# Substitutions in a nanobody against an MmcQ/YjbR family protein

Target, an MmcQ/YjbR family DNA-binding protein from Burkholderiales: MNYAKLVAHCKTLPHVEWERKWSNTLAFMVSRKMFALFILDEKDKPTDLWCKVDDDVFLSYTGQPGIRPAPYLARAKWIAMAPQAMSDAMAREVLGRARDLIFSKLPKRTQRALLAQHA

Starting nanobody (VHH): QVQLVETGGGLVQPGGSLRLSCTASGYTFSNYTDNWVRQAPGKGLEWLSGINWDGSDIYYVDSVKGRFTISRDNAKNTLYLQMNSLQPDDTAVYFCARMVFDDDGNLINLYWGQGTQVTVSS

Residues are numbered sequentially along each chain, not by an antibody scheme. All structures are computed, and every binding outcome is a prediction from a modeled interface, not a measurement.

At the starting site, target Tyr72 is surrounded by binder Thr33 of CDR1 and Gly50, Asp57 and Tyr59 of CDR2. Binder Asn31 and Trp53 lie against target Arg75. In CDR3, Phe101 rests on target Leu73, Asp104 pairs with target Lys52 and Lys105, and Asn106 meets the target strand carrying Lys33 and Met34. Binder Met99 and framework Trp47 both contact target Trp22.

## 1. F101V+G105F+N106Y

Compared with the starting design, the first incumbent, the binder carrying F101V+G105F+N106Y shows a large loss of predicted affinity. The mutant has no reliable pose, so its contacts are unknown. Valine may fall short of target Leu73, while new aromatic rings at binder 105 and 106 may crowd the surface around target Met34. The three CDR3 effects cannot be separated.

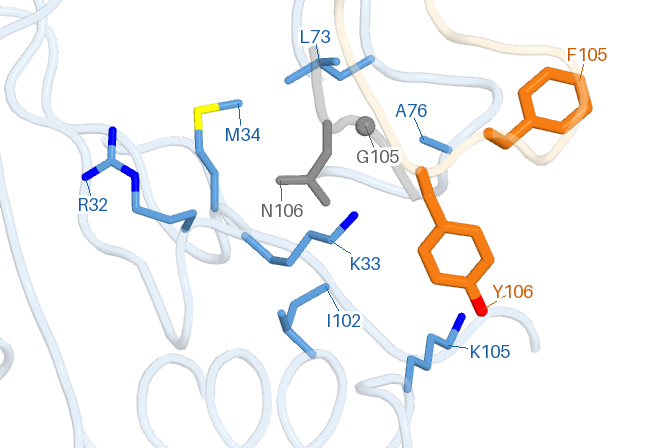
N106Y and G105F laid onto the incumbent's pose, with old side chains gray, new ones orange and target residues, including Lys33, Met34 and Leu73, blue. Only one of the repeated predictions is pictured each time, with dashes for its possible hydrogen bonds; the discussion ignores those that don't recur across predictions.

## 2. W53E

The predicted effect of W53E is unfavorable for binding. In the incumbent, Trp53 of CDR2 lies against target Arg75. Glutamate could in principle pair with that arginine, but the mutant cannot be placed with confidence. A broad aromatic face may suit this position better than an opposite charge.

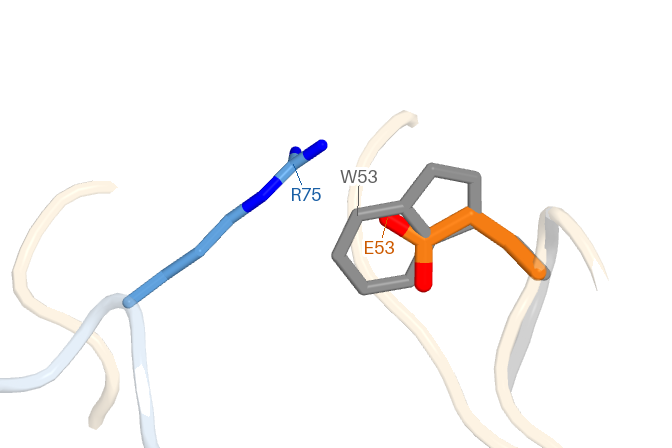
W53E laid onto the incumbent's pose beside target Arg75.

## 3. T33Q

With T33Q, the binder's modeled hold on the target loosens. Thr33 of CDR1 sits against target Tyr72, and no dependable pose emerges with glutamine. The longer polar side chain plausibly fits poorly where a compact, branched one meets the tyrosine.

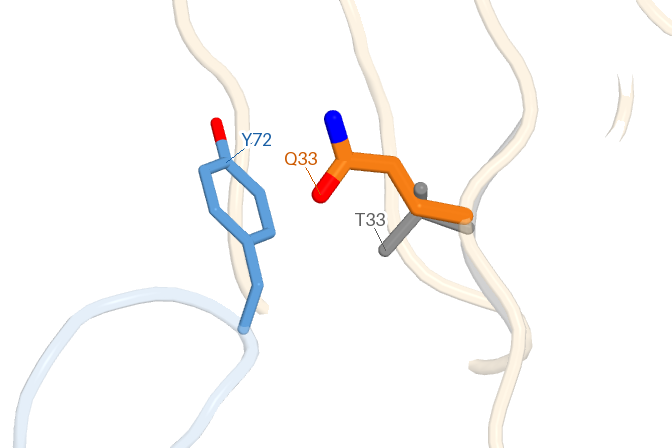
T33Q beside target Tyr72.

## 4. F101L

Relative to the incumbent, the F101L mutant loses predicted affinity. Binder Phe101 contacts target Leu73, whereas the mutant's placement is uncertain. Leucine keeps the position hydrophobic, so the size or flat shape of the ring probably matters.

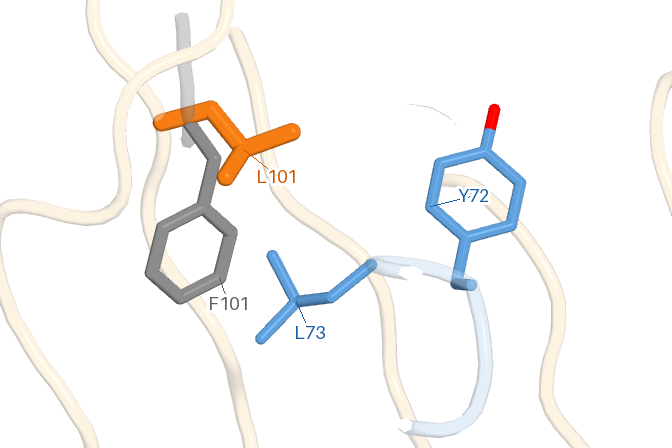
F101L beside target Tyr72 and Leu73.

## 5. G50I+M99I+N106I

G50I+M99I+N106I is computed to be unfavorable for binding. In the incumbent, Gly50 makes a backbone hydrogen bond to target Tyr72, Met99 leans on target Trp22, and Asn106 hydrogen-bonds to the backbone of target Met34. The mutant yields no trustworthy complex. Isoleucine adds bulk at 50, branches early at 99 and cannot form a side-chain hydrogen bond at 106, and any of these could be responsible.

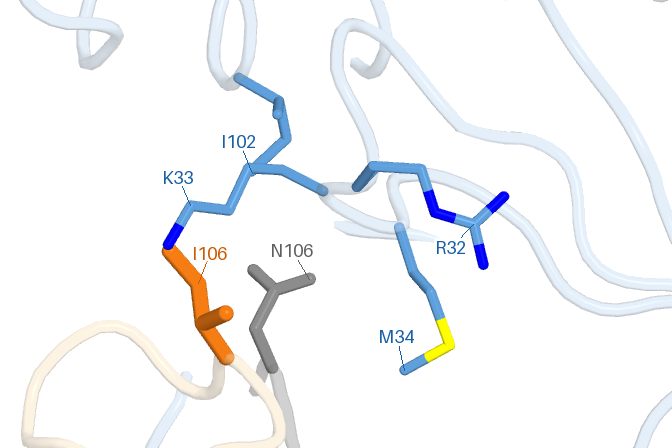
N106I laid onto the incumbent's pose near target Arg32, Lys33, Met34 and Ile102.

## 6. N52Y+G105N+N106Q

With N52Y+G105N+N106Q, the predicted grip weakens. Binder Asn52 only grazes target Tyr72, and Gly105 lightly brushes target Met34, Leu73, Ala76 and Trp78. Either position may lack room for a larger residue, while glutamine at 106 keeps the amide and extends its reach. Without a settled pose, the loss cannot be assigned to one substitution.

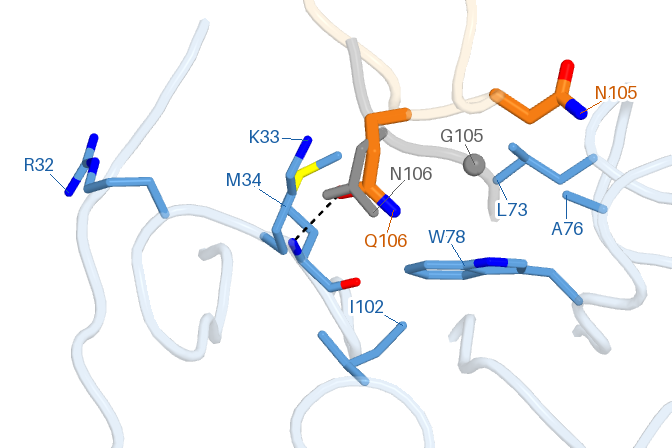
N106Q and G105N among target residues including Lys33, Met34, Leu73 and Trp78.

## 7. D103L+D104I+N106D

Against the incumbent, D103L+D104I+N106D brings a drop in computed affinity. Binder Asp103 hardly touches the target, but Asp104 forms salt bridges with target Lys52 and Lys105 and a backbone hydrogen bond to target Trp78. Isoleucine cannot pair with lysine, and aspartate at 106 lacks asparagine's hydrogen-bond donor. Both are plausible costs, though the mutant's binding geometry is unresolved.

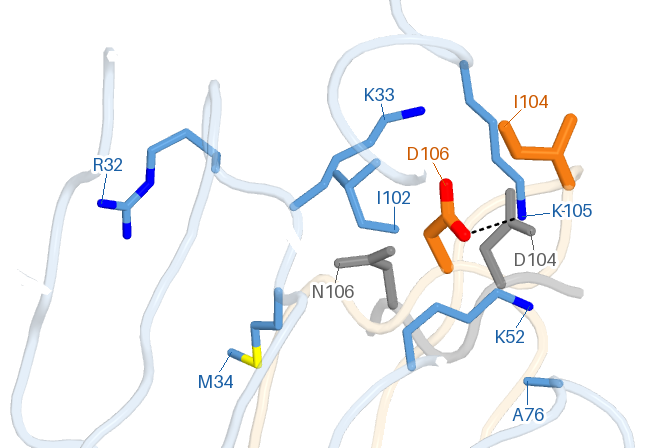
N106D and D104I near target Lys33, Met34, Lys52 and Lys105.

## 8. N106Q

N106Q is predicted to be strongly favorable for binding, and the mutant becomes the incumbent. Like asparagine, Gln106 rests on target Lys33 and hydrogen-bonds to the backbone of target Met34, but it also packs against Met34. The extra methylene appears to fit the amide more snugly along this strand.

The gain comes even though binder Asp104 loses its salt bridge to target Lys52. It also suggests that the loss in mutant 6 involves N52Y, G105N or both.

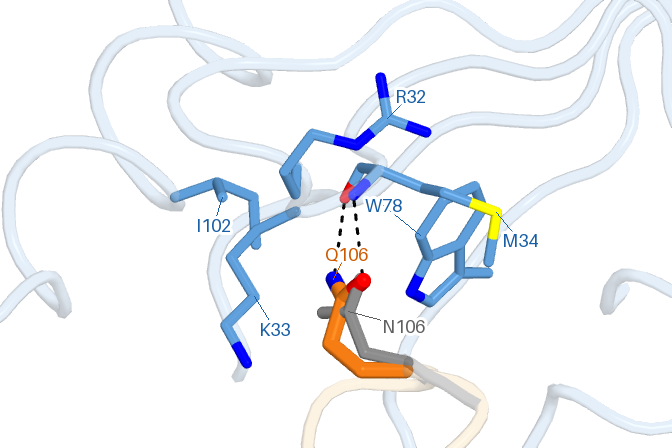
N106Q beside target Arg32, Lys33, Met34, Trp78 and Ile102.

## 9. I51R+Q106N

With I51R+Q106N, the modeled hold slackens. Binder Ile51 skims target Tyr72, and arginine there finds no stable partner on the target. Asn106 stays against target Lys33 but loses both the packing and the hydrogen bond at Met34.

The pose also shifts: binder Trp47 loses its backbone hydrogen bond to target Ser23, and binder Trp53 and Asp57 no longer lie against target Arg75 and Tyr72, respectively. Undoing N106Q probably contributes, but I51R is not tested alone.

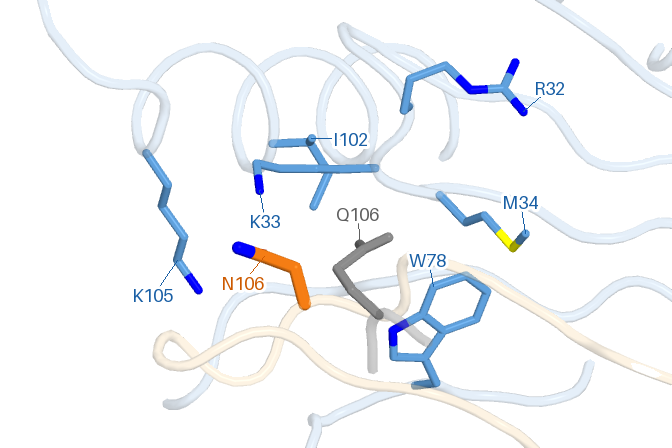
Q106N near target Lys33, Met34, Trp78 and Lys105.

## 10. T33V

Compared with the incumbent, the T33V mutant gains predicted affinity, and the substitution is carried forward with N106Q. Val33 sits against target Tyr72 as threonine does. Exchanging a hydroxyl for a methyl keeps the compact shape that glutamine lacks and likely gives the aromatic residue a better nonpolar partner. Nearby, binder Asn31 gains a hydrogen bond to the backbone of target Tyr72, while binder Trp53 eases away from target Arg75.

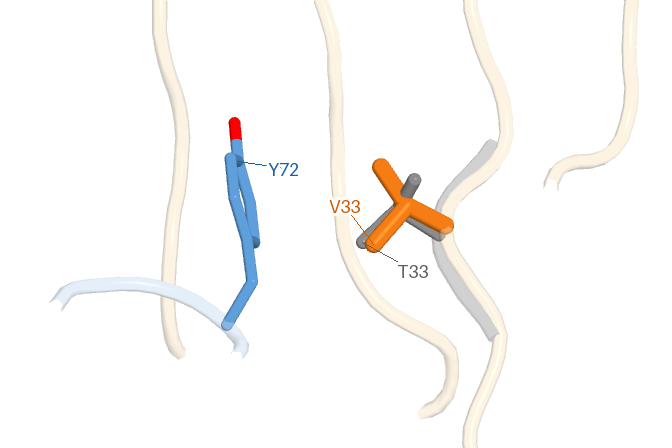
T33V beside target Tyr72.

## 11. D103F+D104Q

The computed effect of D103F+D104Q is strongly unfavorable. Binder Asp103 makes only glancing contact with target Arg75 and Ala76, whereas Asp104 holds a salt bridge to target Lys105. No convincing pose is found for the mutant. As in mutant 7, losing the charge at 104 is a likely cause, but both mutants also put a hydrophobic residue at 103, which could disturb the loop.

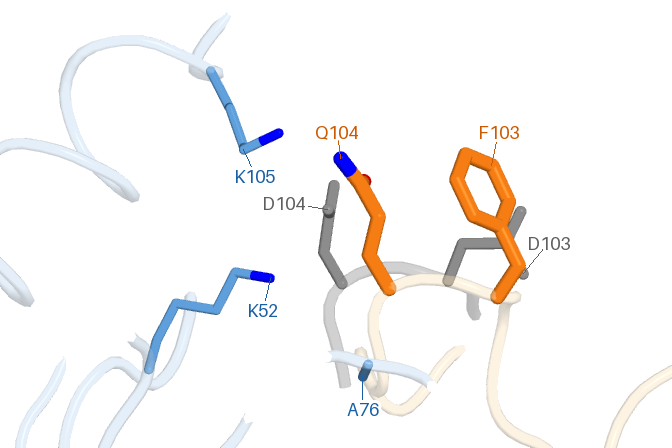
D104Q and D103F laid onto the incumbent's pose near target Lys52, Ala76 and Lys105.

## 12. I51L+W53Y+I108T

With I51L+W53Y+I108T, the predicted hold tightens, and all three substitutions join the incumbent. Their own contacts do not explain the gain. Before and after, binder residue 51 just brushes target Tyr72, residue 53 just brushes target Arg75, and residue 108 has no lasting contact.

The differences lie elsewhere. Binder Asn31 trades its hydrogen bond to target Tyr72 for packing against Arg75, binder Asp57 adds a backbone hydrogen bond to Tyr72, and framework Asp62 meets target Glu42. A subtle reseating of the binder may be responsible.

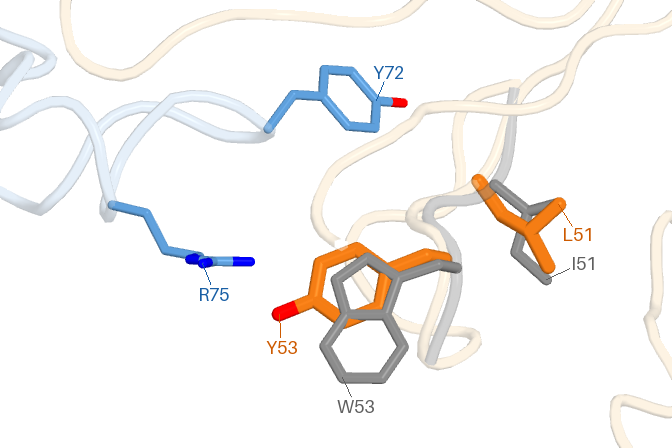
W53Y and I51L beside target Tyr72 and Arg75.

## 13. D57F

Relative to the incumbent, the binder carrying D57F shows a large fall in modeled affinity. Asp57 of CDR2 lies against target Pro71 and Tyr72 and hydrogen-bonds to Tyr72 through both side chain and backbone. Phenylalanine keeps the packing but loses those bonds, which suggests that this position's value lies in polar recognition of the target loop. Binder Asn31 also switches back from target Arg75 to the Tyr72 backbone.

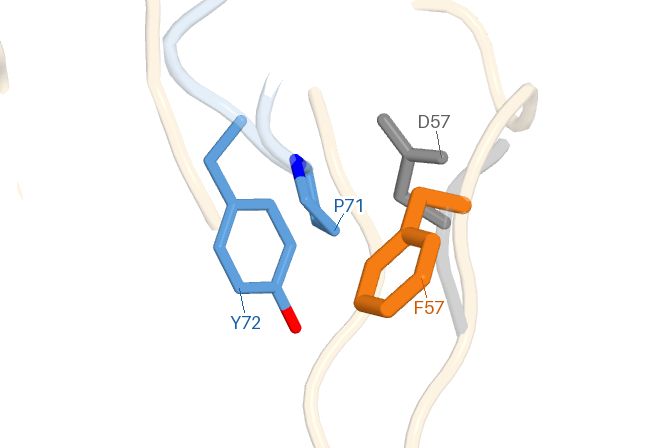
D57F beside target Pro71 and Tyr72.

## 14. Q106I

Q106I is predicted to be highly unfavorable for binding. Binder Gln106 combines packing on target Lys33 and Met34 with a hydrogen bond to the Met34 backbone. The mutant cannot be positioned reliably, but a branched hydrocarbon has no way to make that bond and may fit poorly against the strand.

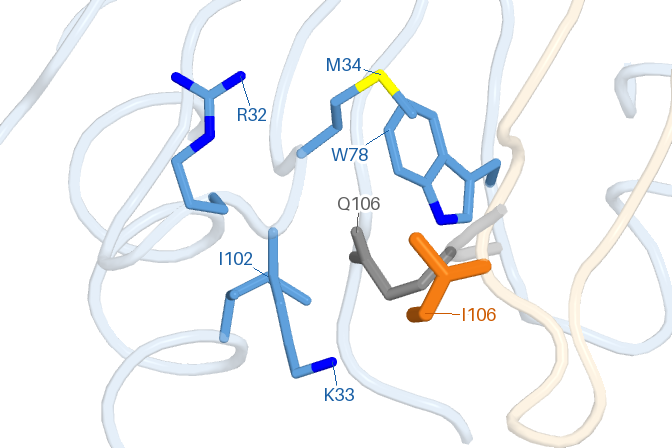
Q106I beside target Arg32, Lys33, Met34, Trp78 and Ile102.

## 15. Q106N

With Q106N, the computed hold loosens sharply. Asn106 keeps the contact with target Lys33 and the hydrogen bond to the Met34 backbone, but no longer packs against Met34. This mirrors mutant 8 and suggests that the amide needs glutamine's length. Elsewhere, binder Asn31 leaves target Arg75, and a backbone hydrogen bond to target Tyr72 passes from binder Asp57 to Tyr59.

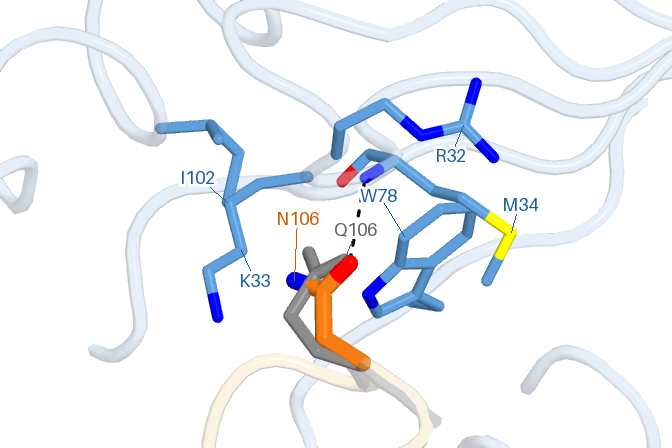
Q106N beside target Arg32, Lys33, Met34, Trp78 and Ile102.

## 16. N31D+Y59L

Compared with the incumbent, the N31D+Y59L mutant gains predicted affinity, and both substitutions are kept. Asp31 of CDR1 stays against target Arg75 and adds a salt bridge with little change in shape. Leu59 of CDR2 gives up tyrosine's hydrogen bond to target Asn24, nestles against target Trp50, Pro71 and Tyr72, and makes a backbone hydrogen bond to Tyr72. Charge pairing and hydrophobic packing could each help, and neither substitution is tested alone.

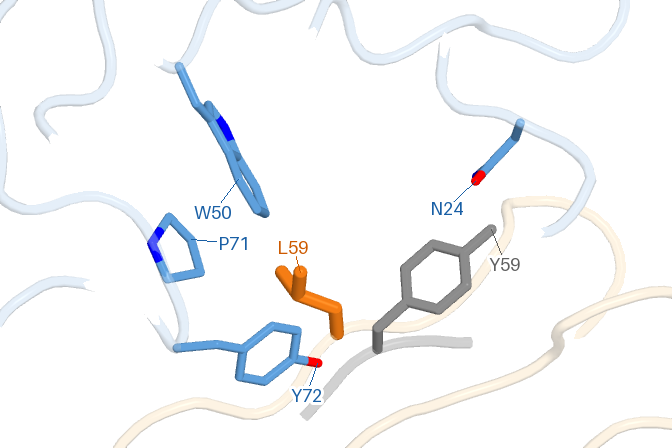
Y59L among target Asn24, Trp50, Pro71 and Tyr72.

## The resulting design

Mutant 16 is the best design overall, with a confidently modeled interface and far better predicted binding than the start. It carries N31D+T33V+I51L+W53Y+Y59L+N106Q+I108T.

Final sequence: QVQLVETGGGLVQPGGSLRLSCTASGYTFSDYVDNWVRQAPGKGLEWLSGLNYDGSDILYVDSVKGRFTISRDNAKNTLYLQMNSLQPDDTAVYFCARMVFDDDGQLTNLYWGQGTQVTVSS

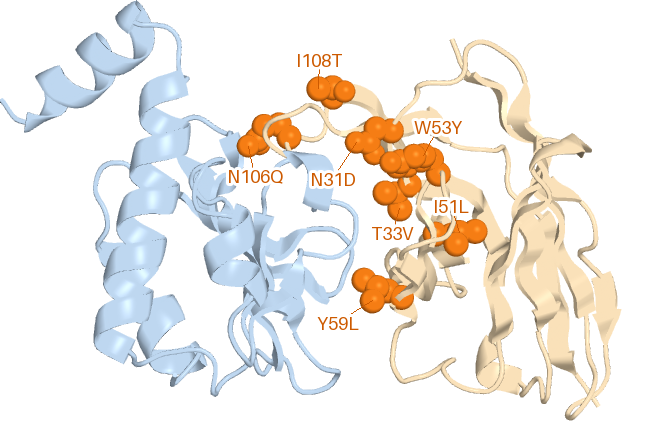
The whole final complex, with the target pale blue, the binder pale orange and side chains that differ from the start as orange spheres.

## What this target wants from a binder

Along target Lys33 and Met34, the predictions favor glutamine at binder 106, which both packs and hydrogen-bonds to the backbone. Elsewhere in CDR3, they favor Phe101 against target Leu73 and an acidic residue at 104 facing target Lys105, although 104 is only changed in combination.

Around target Tyr72, the favored arrangement is compact, nonpolar Val33 and hydrogen-bonding Asp57, with Leu59 against the adjoining Trp50 and Pro71 of the target. Target Arg75 is met by acidic Asp31 and aromatic Tyr53, which both packs on it and hydrogen-bonds to it in the final model. Support for Asp31, Tyr53 and Leu59 comes from combined substitutions. Binder Trp47 and Met99 cover target Trp22 in both the starting and final models.

The predictions disfavor asparagine or isoleucine at binder 106, phenylalanine at 57, glutamine at 33, glutamate at 53 and leucine at 101. More tentatively, they disfavor enlarging Gly50 or Gly105 and removing the acidic pair at 103 and 104.